Side-chain replacements in a minibinder against ribosomal protein bS20

The starting design is a helical minibinder of 63 residues, modelled with its first helix lying across the helices of its target, small ribosomal subunit protein bS20.

Target sequence: MANSKSALKRIRTSERNRLRNKSYKSAVRTLMKKYLQAVEEYAASPTPENKAVVDQRMSAAYSKIDKAVKRSVLHRNNGARKKARLAKALQQVASAS

Starting design: PSEEEKRRLRIAAWTETIDLFLDAEERADEAGGDAAAEYDRFISPEALFNRIFEEIYQRKLAQ

Predicted structure:
């Protein structure tokens, strides 16, 4: 009976971790898309207001990626790759100017 | 197309490229594999970006 209690605890812990990881990955994805949308708006209308949105969304996405890496939801190489791809989007706007 | 329009197309293509890699990652995670290593082995982000950009660019020329 002790082994069955431990097995049930492991199943519940594994399920909670799976849902938490899915939630983190979904949030990272959403924040990355919002940042890219802000970059597109800034490219179409390069105003200080639109640049401020880009900066805000970048900070939010980077923060969530870092937290996901810290909690082992994402491998550090995956997190670095995601950040590099976000940075590349903004570099395309800046290099055209 | 103008240089400003080309820049907007590049950003749109890069956005779609990122979306495709995120979708592939989610599918691989559900299957228990390493999506990042798997899709990097078959096509680079740069190669996928170039293909998407060319597709969008040609559509703009055809209108």
């Amino acid at each position: 009976m002790a082994n069955s209690k431990s097995a049930l605890k492991r199943i519940r812990t594994s399920e909670r971790n799976r849902l938490r990881n899915k939630s983190y990955k979904s949030a990272v994805r959403t924040l990355m898309k919002k940042y890219l949308q802000a970059v597109e708006e800034y490219a179409a209308s390069p105003t200080p207001e639109n640049k401020a949105v880009v900066d805000q969304r970048m900070s939010a996405a980077y923060s969530k990626i870092d937290k996901a890496v810290k909690r082992s939801v994402l491998h550090r190489n995956n997190g670095a790759r995601k950040k590099a791809r976000l940075a590349k989007a903004l570099q395309q706007v800046a290099s055209a100017s | 197309p103008s240089e400003e329009e080309k820049r907007r197309l590049r950003i749109a293509a890069w956005t779609e490229t990122i979306d495709l890699f995120l979708d592939a990652e989610e599918r691989a995670d559900e299957a228990g594999g390493d999506a990042a290593a798997e899709y990097d082995r078959f096509i680079s982000p740069e190669a996928l970006f170039n293909r998407i950009f060319e597709e969008i660019y040609q559509r703009k020329l055809a209108q």

Along that helix, binder I11, W14, T15, I18 and L22 meet a surface that includes target M32, L36, V39, A89, V93 and the long side chain of R85. Around them, binder D23, E25, D29 and E46 form salt bridges with target R29, K82, K25 and K88, respectively.

All structures and outcomes here come from computation, not from experiment. Every replacement is made in the binder, and each design is compared with its parent, the best design up to that point.

1. Q: Binder W14 rests against target R85, K88 and A89 and hydrogen-bonds to the R85 backbone, while binder D23 pairs with target R29. Judge the design with W14Q and D23E: does predicted binding drop? A: Yes, it drops, and the parent stays. Q14 touches target A89 and hydrogen-bonds to Q92, while E23 only grazes target R29, which pairs with binder D19 instead. Either replacement could be responsible.

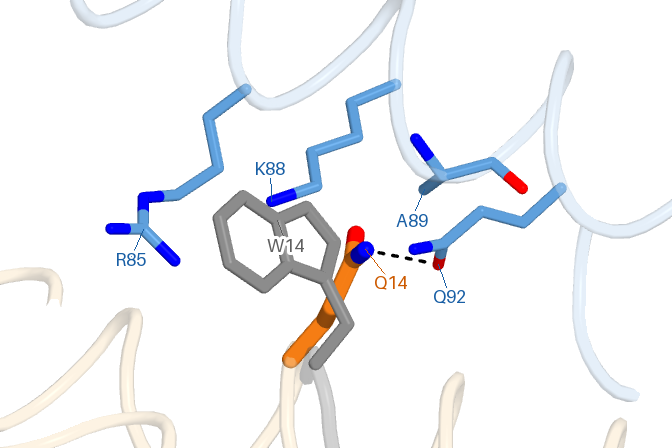
W14Q beside target R85, K88, A89 and Q92, with the old side chain gray, the new one orange and target residues blue. Each close-up shows one of several predicted models, with close polar atoms joined by dashes; only those that persist from model to model count as bonds in the text.

2. Q: Binder E46, in the third helix, forms a salt bridge with target K88. Suppose someone swaps in E46Q: is that an upgrade? A: No, the prediction is more of a wash, and E46 stays. The binder sits differently, with Q46 against target K88 and Q92, which suggests that this salt bridge is dispensable.

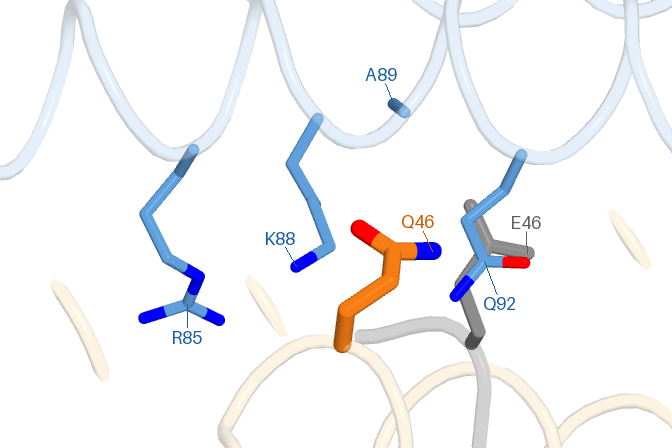
E46Q near target R85, K88, A89 and Q92, with the old binder laid onto the new pose.

3. Q: Binder E25, in the first helix, hydrogen-bonds to target N78 and pairs with K82. Does E25W improve, impair or maintain binding, by your estimate? A: It likely impairs predicted binding. The binder cannot be placed reliably on the target. A bulky, uncharged ring is probably a poor substitute for a carboxylate serving an amide and a lysine.

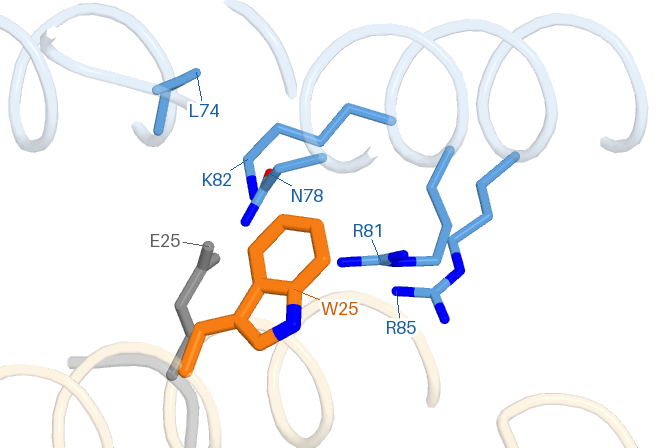
E25W laid onto the parent's pose, near target L74, N78, R81, K82 and R85.

4. Q: Binder T15, midway along the first helix, touches target L36 and hydrogen-bonds to E40. Could you say whether T15V tends to improve or spoil binding? A: It is predicted to spoil it badly, and no dependable arrangement emerges. Valine is about the size of threonine but has a methyl in place of the hydroxyl, so losing the polar partner for target E40 is a plausible cause.

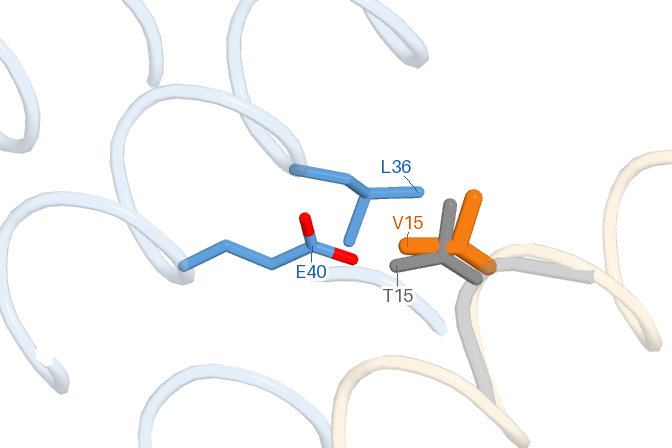
T15V beside target L36 and E40.

5. Q: Binder L22, in the first helix, lies against target R29 and M32, and binder D40, in the second, brushes target R81. Would you expect L22D with D40N to help the binder engage? A: No, the pair is expected to hinder engagement. The binder's placement becomes uncertain. A charge beside the target's methionine may be costly, but this design cannot separate the two replacements.

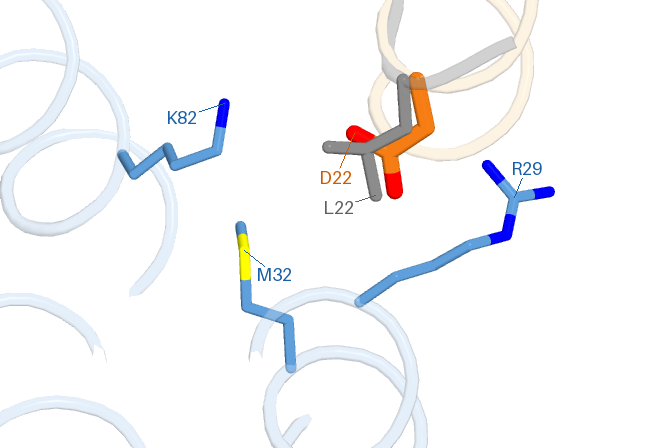
L22D laid onto the parent's pose, near target R29, M32 and K82.

6. Q: Binder W14 still covers target R85, K88 and A89 and bonds to the R85 backbone. Judge the W14E design: does predicted binding drop? A: No, it climbs, and this design becomes the parent. E14 touches target K88 and A89 and hydrogen-bonds to Q92. Binder F49 now reaches target R85, while binder E46 loses its bridge to K88. An acid may suit this basic neighborhood, although E14 makes no salt bridge itself.

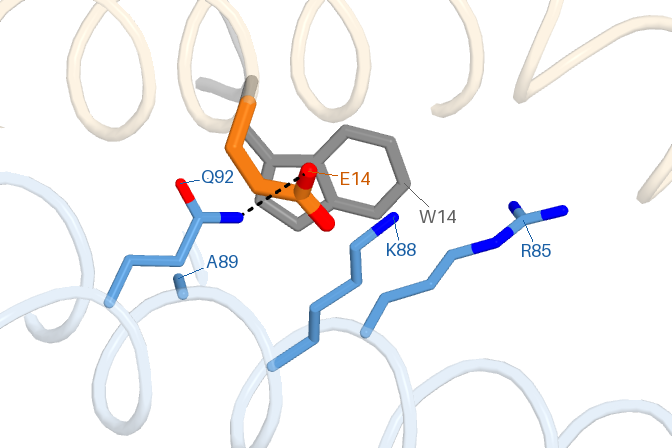
W14E beside target R85, K88, A89 and Q92.

7. Q: Binder P45, in the loop before the third helix, leans on target R81. Suppose someone swaps in P45N: is that an upgrade? A: No, it computes as a wash, and the parent stays. N45 has no lasting contact with the target, and binder L22 loses a backbone hydrogen bond to target R29. Neither lost contact seems to matter much here.

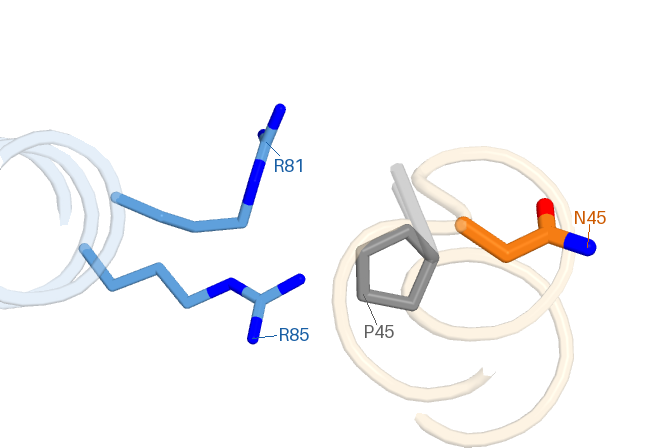
P45N near target R81 and R85.

8. Q: Binder F21, in the first helix, only skims target R85 in this parent. Does F21K improve, impair or maintain binding? A: The prediction is a severe impairment, with no trustworthy placement. So light a contact does not explain the loss. Lysine may be repelled by the target's arginine, or the ring may help hold the binder's own helices together.

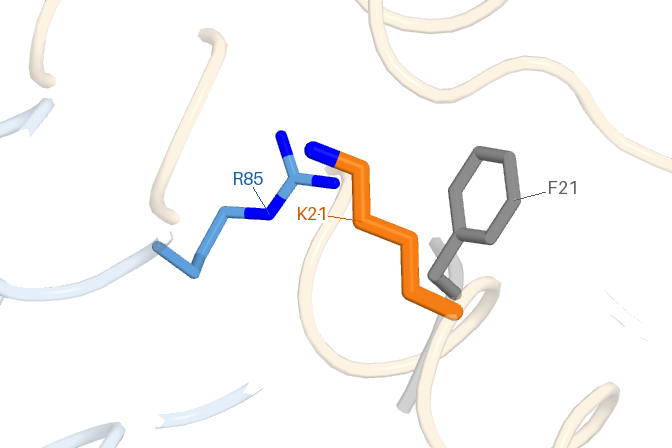
F21K beside target R85.

9. Q: Binder I18, in the first helix, nestles against target L36 and R85. Does I18N tend to improve or spoil binding? A: It spoils predicted binding by a wide margin, and the modelled complex is unreliable. Asparagine probably buries a polar amide where the target offers a leucine and the hydrocarbon stretch of an arginine.

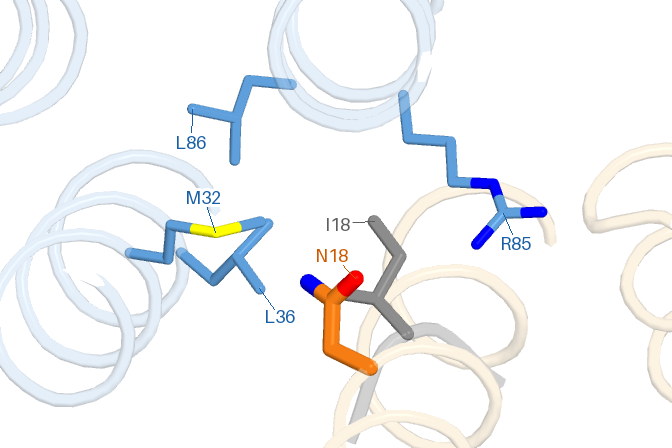
I18N laid onto the parent's pose, near target M32, L36, R85 and L86.

10. Q: Binder E26, in the first helix, forms a salt bridge with target R29. Would you expect E26Y to help engagement? A: No, it is predicted to hinder it greatly. The binder finds no convincing position. Tyrosine removes a negative charge and adds bulk beside the arginine, and either could account for the loss.

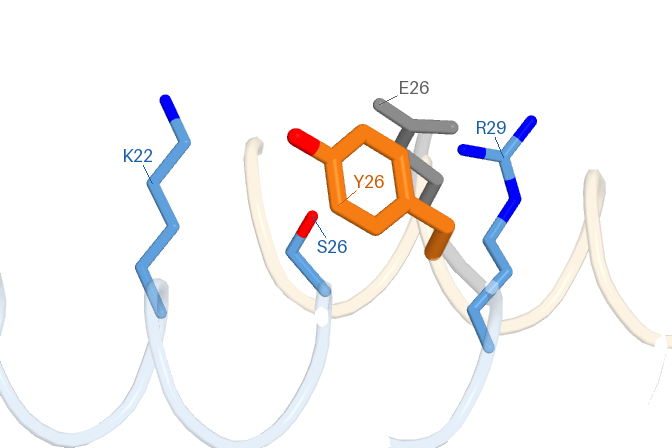
E26Y beside target K22, S26 and R29.

11. Q: In the first helix, binder R10 grazes target Q92, and binder I18 contacts target L36 and R85. Judge the design with R10L and I18L: does predicted binding drop? A: Yes, it drops. L10 makes no consistent contact, and L18 leaves target R85 to lie against M32, K33 and L36. Binder E14 gains a bridge to target R85, among other new contacts, but binder T15 loses target L36 and E40. Leucine's different branching may disturb the fit, though R10L could share the blame.

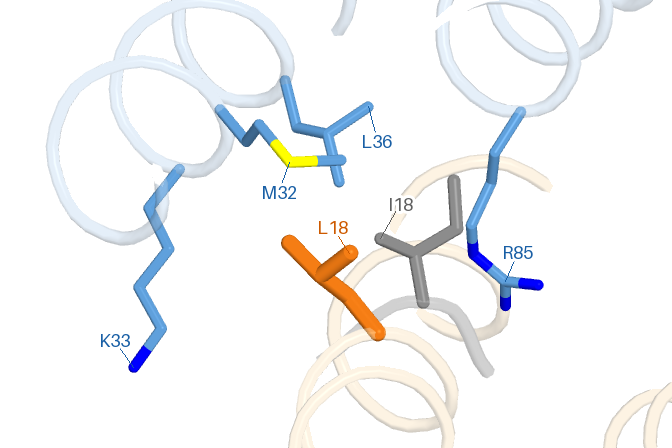
I18L beside target M32, K33, L36 and R85.

12. Q: Binder E14 touches target K88 and A89 and bonds to Q92, while binder I43, in the second helix, brushes target R81. Suppose someone swaps in E14W and I43A: is that an upgrade? A: Yes, a large predicted upgrade, and both pass into the new parent. W14 regains its bond to the target R85 backbone and lies against K88, A89 and Q92. A43 still only brushes target R81. This design differs from the start by I43A alone, which points to alanine as the source of the gain over the start. Its contacts do not show why, but a smaller side chain may let the binder settle better.

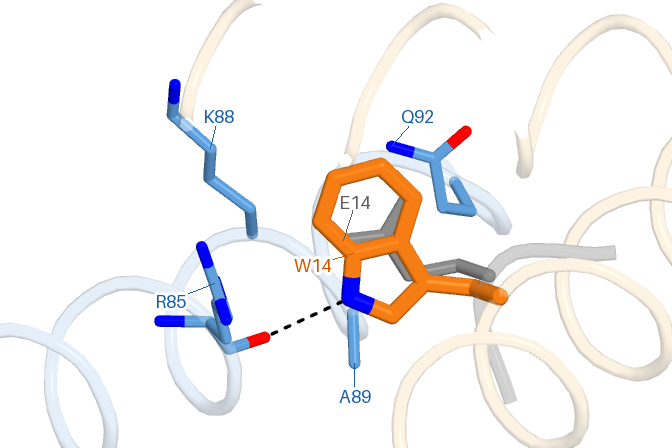
E14W beside target R85, K88, A89 and Q92.

13. Q: Binder L22 still rests on target R29 and M32. Does L22D alone improve, impair or maintain binding? A: It sharply impairs predicted binding, leaving the binder's position in doubt. Aspartate could in principle pair with the arginine, but this spot appears to need leucine's nonpolar cover over the methionine.

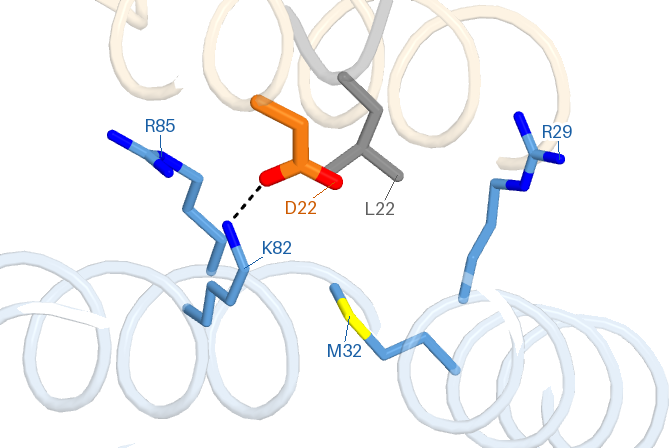
L22D near target R29, M32, K82 and R85.

14. Q: In this parent, binder P45 makes only glancing contact with target R85. Does P45N tend to improve or spoil binding here? A: It tends to improve predicted binding, and the design becomes the parent. N45 has no persistent target partner, and binder D40 loses a hydrogen bond to target N78, so the contacts do not explain the gain. Since the same replacement is neutral in design 7, its effect may depend on the surrounding sequence, perhaps on nearby binder A43.

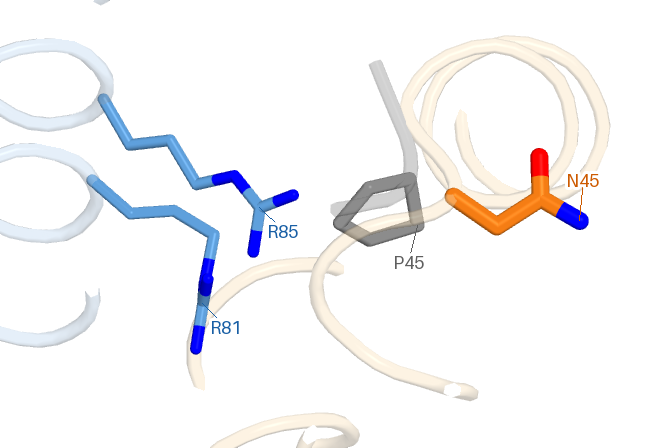
P45N beside target R81 and R85.

15. Q: Binder D19, within the first helix, lightly touches target R29 and K33. Would you expect D19P to help engagement? A: No, it is expected to hinder it severely. P19 meets target L36, and binder D23 gains a bridge to target K33. However, proline lacks the backbone amide hydrogen that a helix relies on, and strain in the main binding helix probably outweighs the added contacts.

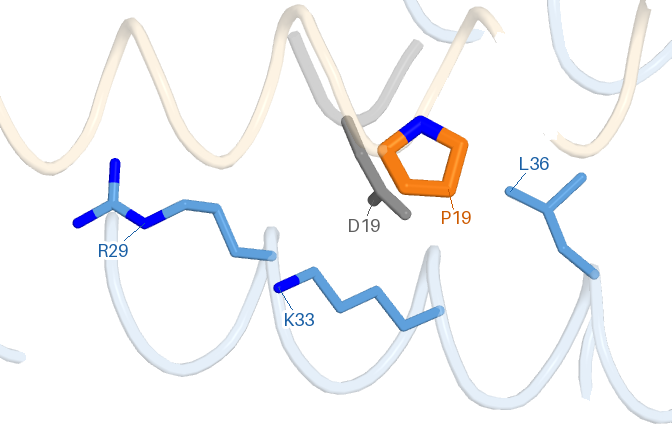
D19P near target R29, K33 and L36.

16. Q: Binder D29, late in the first helix, forms a salt bridge with target K25. Judge the D29F design: does predicted binding drop? A: No, it holds steady, and the parent stays. F29 spreads over target R18, N21, K22 and K25, so broader packing may offset the lost charge pair.

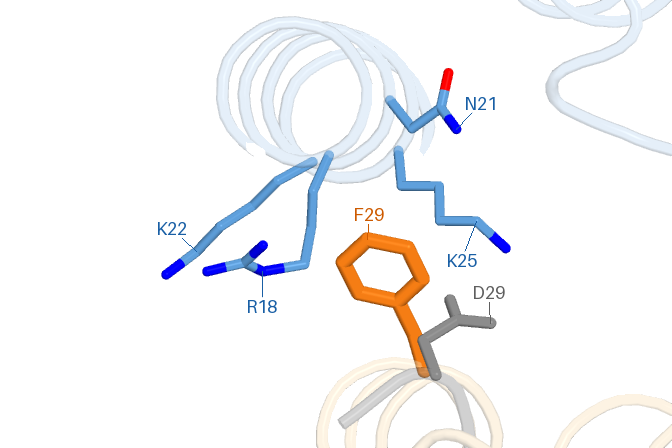
D29F beside target R18, N21, K22 and K25.

17. Q: Binder S44, at the end of the second helix, just reaches target R81. Suppose someone swaps in S44Y: is that an upgrade? A: No, a predicted downgrade. Y44 touches target N77 and hydrogen-bonds to the N78 backbone, but binder D40 loses its salt bridge with target R81. Making room for the ring may cost more than its contacts return.

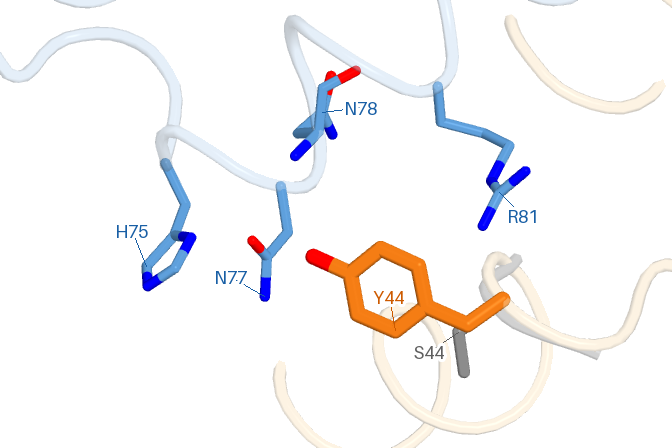
S44Y near target H75, N77, N78 and R81.

18. Q: Binder E25 engages target N78 and K82, and binder F53, in the third helix, skims target Q92. Does E25R with F53N tend to improve or spoil binding? A: The pair spoils predicted binding heavily, and no credible placement results. Arginine may be repelled by target K82, and losing phenylalanine may loosen the binder's fold, but their shares are unknown.

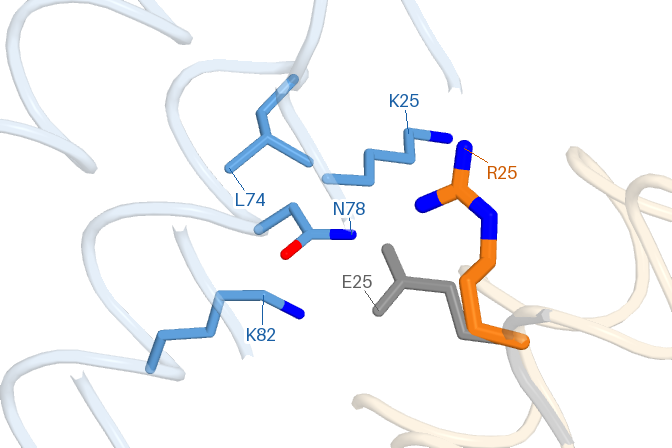
E25R laid onto the parent's pose, near target K25, L74, N78 and K82.

The best overall is design 14, which differs from the start by I43A and P45N. It is predicted to bind far better than the start, and its interface is modelled with confidence.

Its sequence: PSEEEKRRLRIAAWTETIDLFLDAEERADEAGGDAAAEYDRFASNEALFNRIFEEIYQRKLAQ

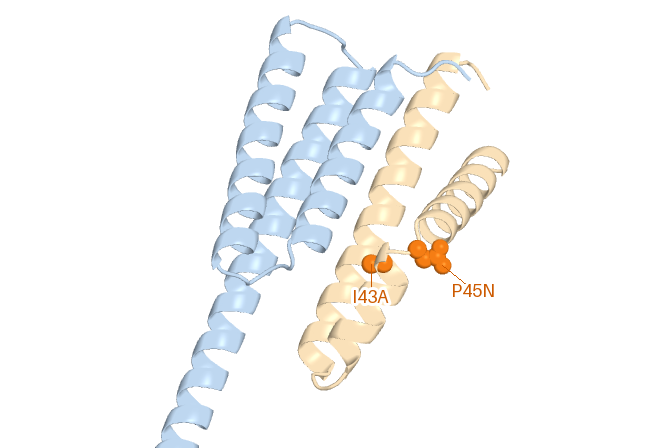
The whole complex, with the target pale blue, the binder pale orange and the side chains changed by I43A and P45N as orange spheres.

The predictions favor a binder with an unbroken first helix and a largely nonpolar center. Binder I18 lies against target L36 and R85, and binder L22 against target R29 and M32, with F21 kept alongside. Threonine is strongly preferred to valine at position 15. The best design has tryptophan at position 14, against target R85, K88 and A89, although glutamate also serves well there.

Around this center, the predictions favor acids facing the target's basic residues, especially binder E25 at target N78 and K82 and binder E26 at target R29. The charges at binder positions 29 and 46 appear more negotiable. Where the second helix ends, alanine at 43 together with asparagine at 45 is favored, despite little side-chain contact with the target. The replacements to avoid are polar or charged residues at binder positions 18, 21 and 22, bulky rings at 25, 26 and 44, and proline in the middle of the binding helix.